# Tuning a nanobody against a LysR substrate-binding domain

The nanobody covered a largely hydrophobic surface where the target's C-terminal helix lies beside several strands, with an acidic N-terminal segment at one edge and an arginine-bearing helix at another. The target was a LysR family substrate-binding domain-containing protein from Actinomycetes.

Target sequence: MDLVIRTGWTAHNITELLAGRLDAAFVRPPLDDAGLEFRHIAREELLVAVPADHPLARERRLTRGRIAAEPVILWPRENAPGMHDLISRQLWPDGGPRIVREEPDDEQLLLSVAAGTGIAPVPEGRARALRIPGVRLKRVTAPMPTVDLALAHPSANAAPALGGLLSLVDALAGP

Starting nanobody: DVQLQASGGGSVQAGGSLRLSCVASQNISGFVAIGWYRQVPGSQRERVALIVVYVKLYAGSVEGRFTISRDNAKNSIYLQMNNLKPEDSAVYYCRAFVRRDYWGQGTQVTVSS

Predicted starting complex, target first:
């Protein structure tokens, strides 16, 4: 029996897991729901995407002061409230981001960066997998901003194929 | 169904390099997890390197020496193995998870001291 698995929006995925419409989902903690089990996958560095022709693209690393000066593109908060707030606290500790555009799709979000609309935070693995032309990925000065990736599933009624996925996910994770 | 064909094994002296390939029978852009495992006779299959969604994870014993990658255009996953050691000798299997598990047939890697 095949699993129904989603890699999309954390808030939507949690709703679908609790309703029994998904067997598992990849999510971005922190999360606030008790009906689920979580398996840590990775802690990822959070990069800042800038337009390739932007002066920031030539910096080795970006300071939070330089980041605060720029217009920002983010996901709508309701799609992943915990991740949204965690990112904001890490990159804009002194008053939050100046959000000029909300993009629910991370590919469209990066395309908006390429078009010069603003800068955007993005997990390193996702940004490098998308490889959007016209974007440069910049590291931030210490403390290094991070987000987590986890696998979520219901606490009970595991589908037979879930065991294979769980064993794969448990493989390389240290405690 | 997805079929996985592993290749690229062979014999090499310690310190040498090999590149393993795994070709999938369908588009891999939607794969949830894909990676490489290895097994010596009489031992449990051990995890070597994974891409989970887009995150690369490595066993401690190979970190810094092995690199996993994917090429969606060729429906292929690769394991670049550098600075090989005799303890890396094993049958290497690729594994994929889309909606369930899929395994390749394995490819032998032998490293002589």

All structures and effects came from comparing computer-predicted interfaces, and none was measured. Numbering is sequential along each chain, with no antibody scheme, and residues belong to the binder unless marked as the target's. Each round edited the incumbent, meaning the best design up to that point.

## CDR3 and the target's chain ends

Round 1, A33K/F97I/V98Y, scored far below the starting design. A33 had rested on target L168, F97 had sat among target L3, I5, G164 and L165, and V98 had grazed target I5. The variant could not be placed reliably. A lysine beside a leucine or the loss of the aromatic ring could be responsible, but the edits were not separated.

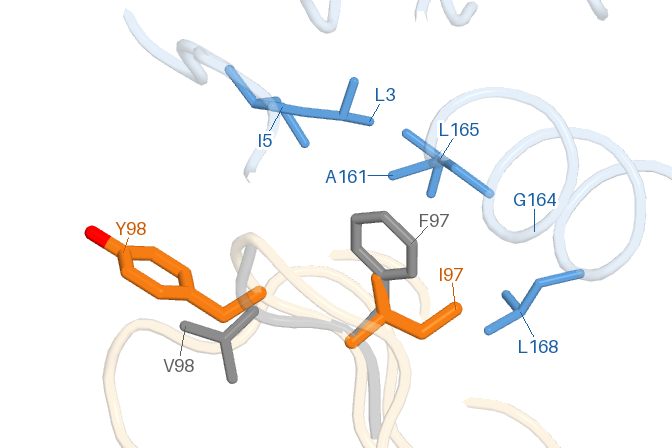
F97I and V98Y, laid onto the earlier pose, near target L3, I5 and L165, with old side chains gray, new ones orange and target residues blue. The close-ups each come from a single predicted structure, whose polar contacts are dashed; the discussion ignores those that don't recur across predictions.

In round 2, R99H came out ahead in the prediction and became the incumbent. Histidine kept the arginine's packing against target D2 and its main-chain hydrogen bond with target L3, and added a hydrogen bond to target D2. That may have helped, although the added bond did not persist in the next incumbent. Elsewhere, R47 and R95 lost their hydrogen bonds to target S167.

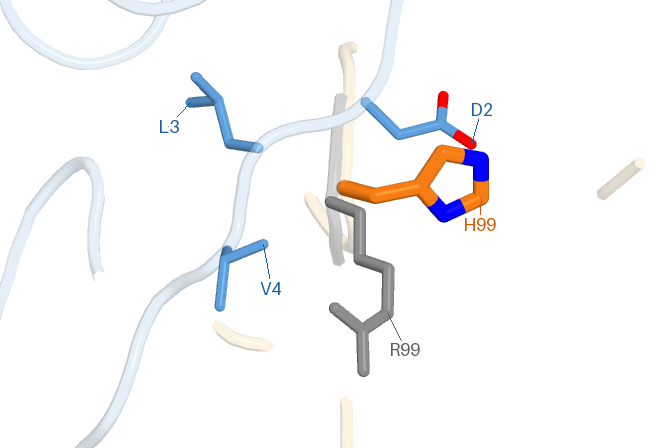
R99H beside target D2, L3 and V4.

## The charged rims and the strands between them

With L50A/Y54D in round 3, computed binding went up sharply, and both CDR2 edits were kept. Y54 had hydrogen-bonded to target R28. Aspartate gave that up, stayed against target G125, R126 and A129, and formed a salt bridge with target R126. A50 only brushed target L168, where leucine had packed against target L168 and L172. Meanwhile V52 reached target V169, R47 bonded to the backbone of target L168, and R95 regained target S167. The charge pair is an appealing explanation, though the smaller residue at 50 may also have let the surfaces settle.

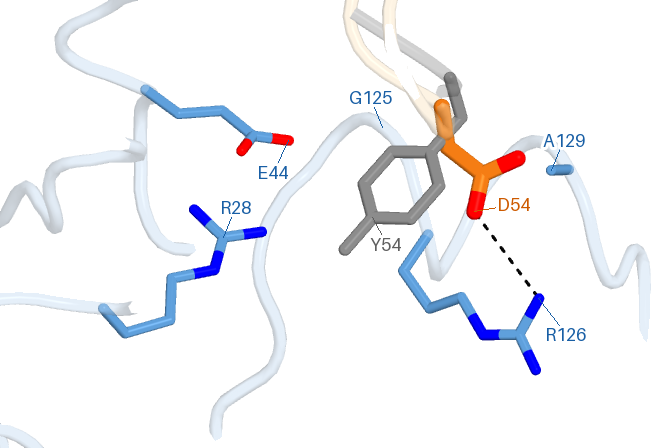
Y54D with target R28, G125, R126 and A129.

Round 4 tried V32I/H99K, which was predicted to weaken binding greatly. In CDR1, V32 had touched target I5 and F26, whereas isoleucine kept only the latter. Lysine preserved the contacts with target D2 and L3. A tight fit at position 32 is possible, but so small a contact change hardly explains the size of the drop.

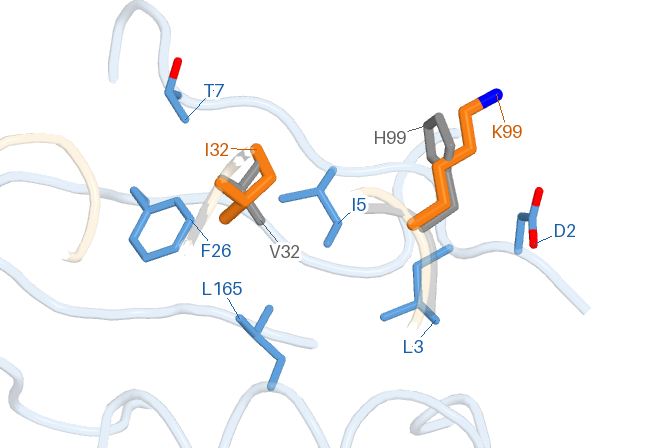
H99K and V32I with target D2, L3, I5 and F26.

V53W/F97V, in round 5, came out far behind in the prediction. V53 had lain against target F26, and F97 had spanned target L3, I5, A161, G164 and L165. No dependable pose emerged. Tryptophan may have crowded the strand surface, while valine may have been too short to replace the ring.

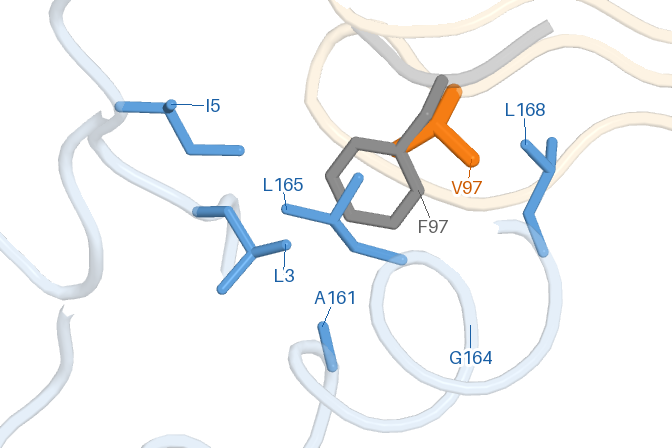
F97V among target L3, I5, A161, G164 and L165.

Round 6 brought I34F/D101Q and scored far below the incumbent. Position 34 only skimmed target L168 before and after, and glutamine lost the aspartate's faint contact with target G164. The larger changes were indirect: A33 left target L168, and R47 and R95 lost hydrogen bonds to the helix backbone, despite some new packing nearby. A bulky ring at 34 may have disturbed the nanobody's own core.

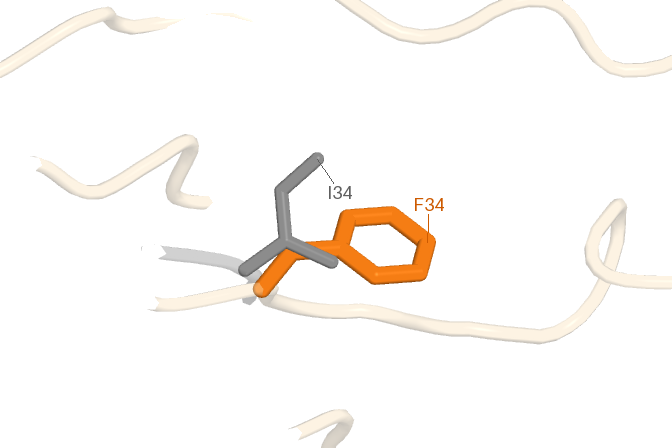
I34F, with no target residue close enough to be drawn.

The round 7 variant, D54H/H99N, was expected to be a weaker binder. H54 kept the same packing but traded the salt bridge with target R126 for a hydrogen bond. N99 held the backbone link to target L3 and hydrogen-bonded to target D2. Since position 99 lost no contact, the missing negative charge at 54 seems the likelier cause.

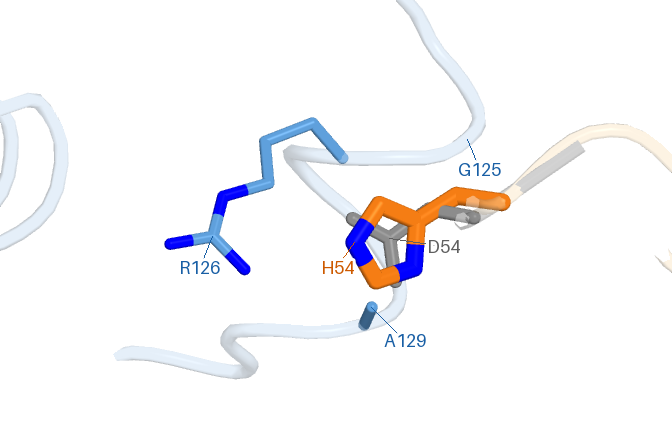
D54H against target G125, R126 and A129.

For V98G/H99R in round 8, computed binding went up, and the pair was carried forward. Glycine, like valine, made only glancing contact with target I5. The restored arginine kept the backbone bond to target L3 and now formed a salt bridge with target D2, which it had lacked in the starting design. Arginine had trailed histidine in round 2, so context evidently mattered. Perhaps the flexible glycine next door helped it reach the carboxylate.

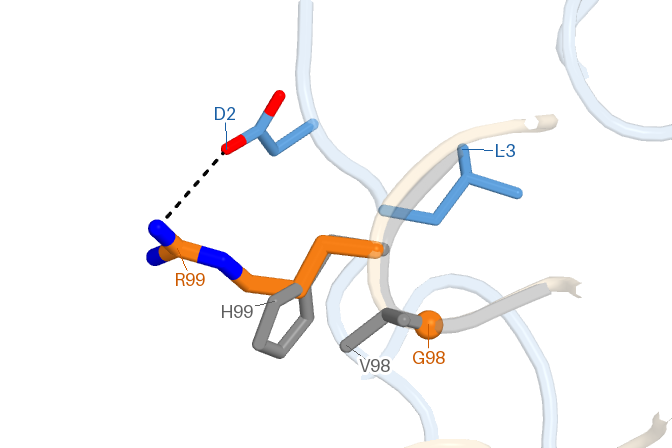
H99R and V98G beside target D2 and L3.

## The C-terminal helix and the CDR2 patch

D101W alone, in round 9, scored below the incumbent. Tryptophan packed against target G164 and L165, where aspartate had scarcely reached the helix, but the whole pose moved. R47 gained helix contacts, while V32 lost target I5 and both A33 and Y37 lost target L168. The added packing apparently did not repay what it displaced.

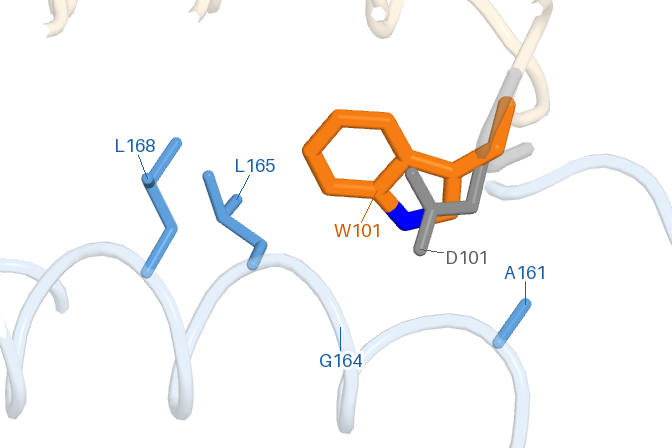
D101W near target A161, G164, L165 and L168.

Round 10 combined V53D/D54G, and computed binding fell steeply. D53 stayed against target T7 and F26, putting a charge where valine had offered a nonpolar surface. G54 lost the salt bridge to target R126 and retained only a light touch on target G125. Moving the acid one position along did not recreate the charge pair, and either edit could have been costly.

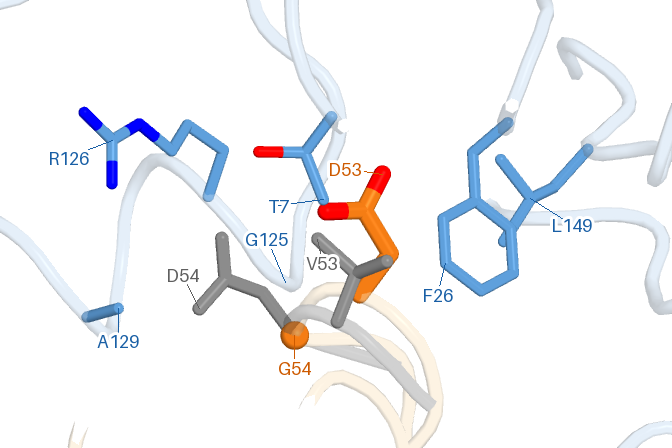
V53D and D54G with target T7, F26, G125 and R126.

G30S/I34M/R95L, in round 11, was predicted to strengthen binding and became the incumbent. None of the new side chains made steady contact with the target. R95 had hydrogen-bonded to target G164 and S167 and packed against target L168, and all of that disappeared. A33 and Y37 also left target L168. In exchange, framework R47 swapped its backbone hydrogen bond for packing along target L168, A171 and L172. The benefit may have come from this reseating, but the contacts do not show which edit produced it.

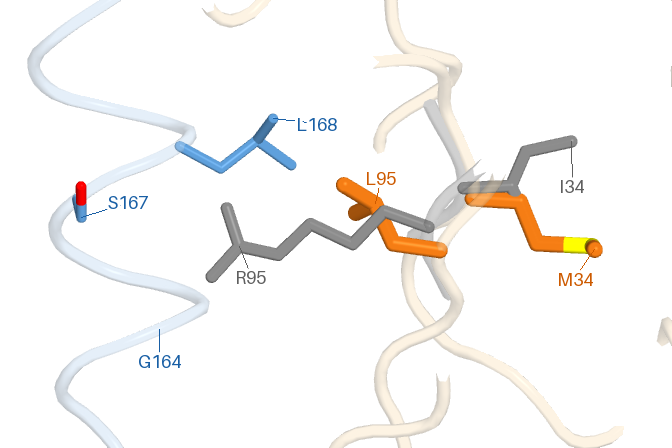
R95L and I34M near target G164, S167 and L168.

Round 12 made the single edit V52Y, which came out far behind in the prediction. Valine had nestled against target F26 and I41, and with tyrosine the complex had no trustworthy pose. This patch of strand probably has room for a compact hydrophobic group but not for a long ring with a polar tip.

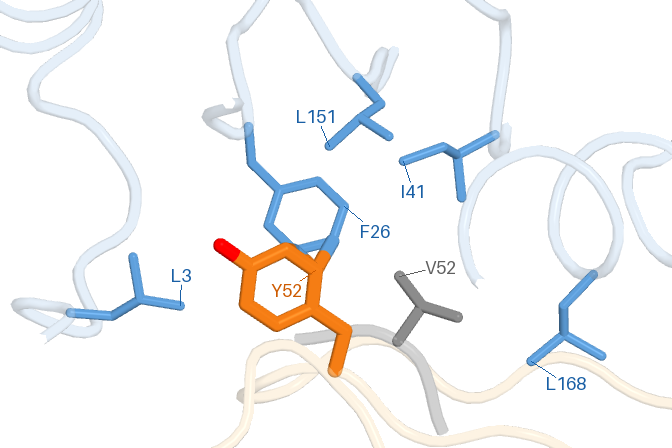
V52Y among target F26, I41, L151 and L168.

In round 13, L57D/F97L was expected to be a much weaker binder. D57 still lay against target L172, now setting a carboxylate on a hydrophobic side chain. L97 kept target L165 and L168 but lost the ring's contact with target G164. V55 also shifted from target L149 to target A42. Both the misplaced charge and the reduced cover of the helix are plausible costs.

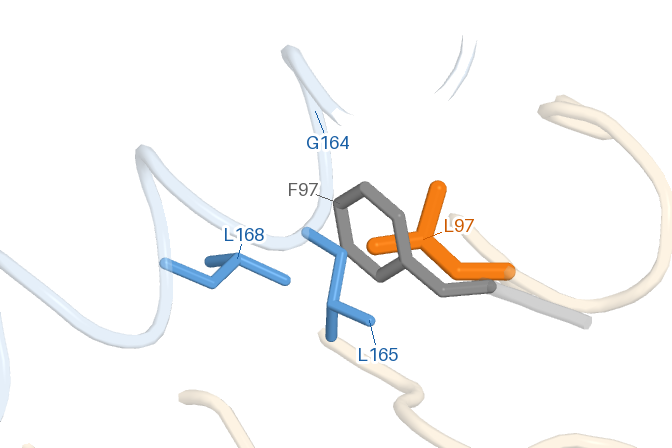
F97L against target G164, L165 and L168.

V55I/F97L/G98L followed in round 14 and scored far below the incumbent. I55 added target A42 to the valine's contacts with target E44 and L149, and L98 merely grazed target I5. L97 held only target L165, losing target G164 and L168. The shared F97L edit makes the missing ring a suspect in both this round and the previous one, although removing G98 may also have restricted the loop.

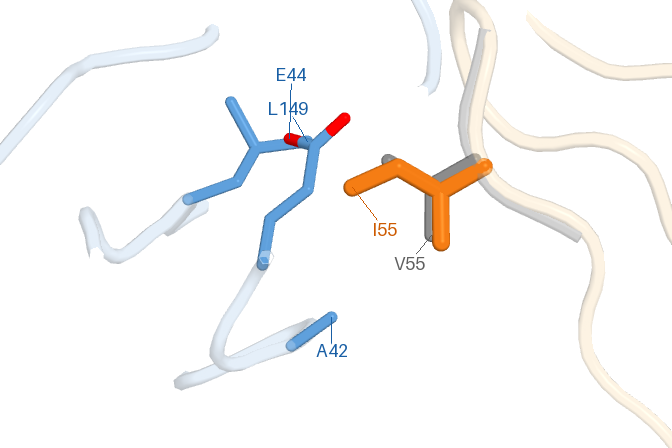
V55I beside target A42, E44 and L149.

## Around target D2 and R126

Round 15, A59Y/R99W, was predicted to weaken binding severely. A59 had been at the fringe of target L172, while R99 had supplied a salt bridge to target D2 and the backbone bond to target L3. The variant's placement was too uncertain to read new contacts. Tryptophan cannot make that charge pair, and either large ring might have been hard to accommodate.

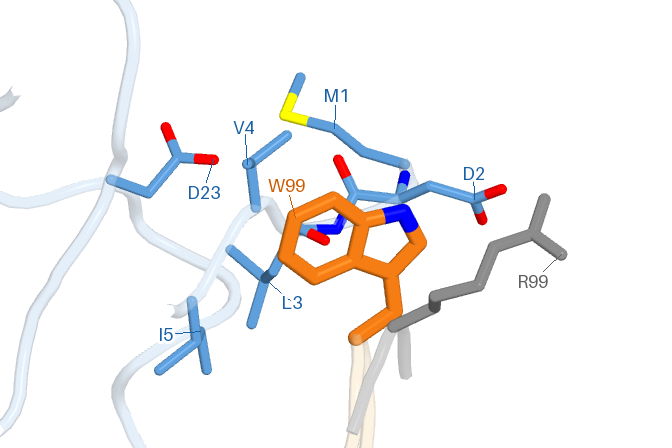
R99W, laid onto the earlier pose, near target M1, D2 and L3.

With D54W/F97K in round 16, computed binding went far down. The edits removed the acid facing target R126 and put a charged side chain in place of the ring on target G164, L165 and L168. No convincing pose remained, so the idea that both sites suffered rests on the old contacts alone.

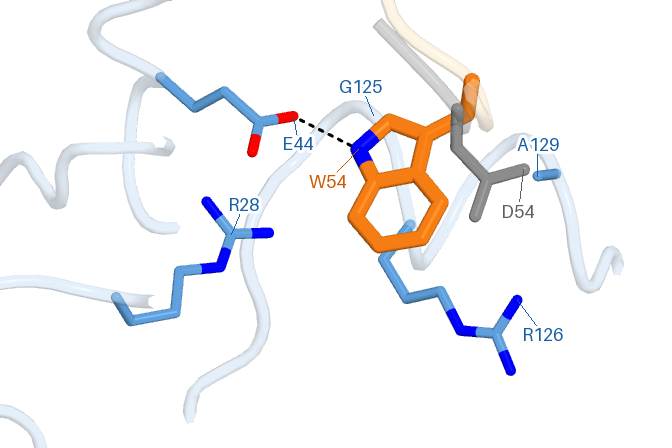
D54W with target R28, E44, R126 and A129.

In round 17, D54L/R100T scored far below the incumbent. Leucine preserved the packing on target G125, R126 and A129 but could not form the salt bridge. Threonine lost the bridge from R100 to target D2 and made no lasting contact. With the packing at 54 intact, the result suggests that one or both charge pairs mattered.

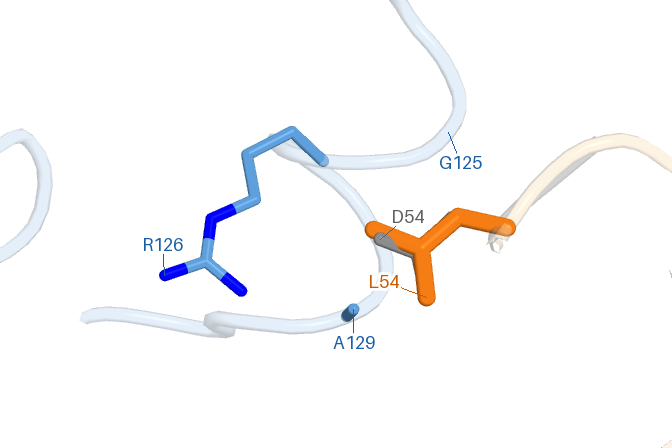
D54L against target G125, R126 and A129.

## What this surface wants

The best design was the incumbent from round 11, which scored far above the start and had a confidently predicted interface. It carried G30S/I34M/L50A/Y54D/R95L/V98G, with position 99 back at its original arginine.

Final nanobody: DVQLQASGGGSVQAGGSLRLSCVASQNISSFVAMGWYRQVPGSQRERVAAIVVDVKLYAGSVEGRFTISRDNAKNSIYLQMNNLKPEDSAVYYCLAFGRRDYWGQGTQVTVSS

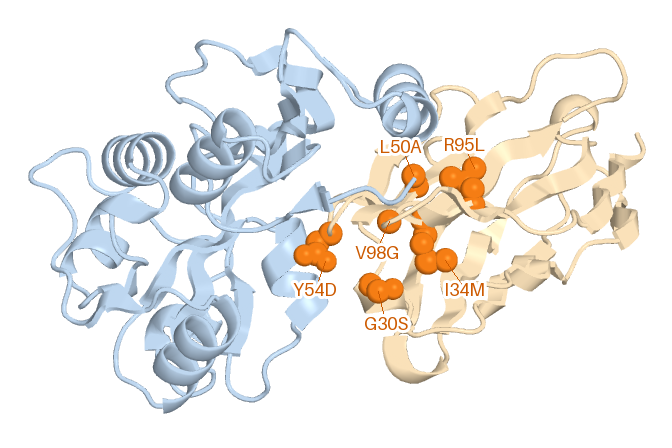
The whole final complex, with the target pale blue, the binder pale orange and side chains that differ from the start as orange spheres.

The predictions favored a close-fitting hydrophobic center. Compact valines at 32, 52, 53 and 55 covered the strands around target I5, F26, I41 and L149, while R47, A50, L57 and the aromatic F97 lined the C-terminal helix. Every variant that replaced F97 fell far behind, though each also carried other edits.

At the rims, they favored complementary charges: an aspartate at 54 for target R126, and arginines at 99 and 100 for target D2, with the backbone of 99 paired to target L3. The hydrogen bonds from position 95 were dispensable. The changes to avoid, according to these predictions, were large rings at 52 or 101 and, on the less direct evidence of combined edits, new charges on the hydrophobic center or loss of the salt bridges at its edges.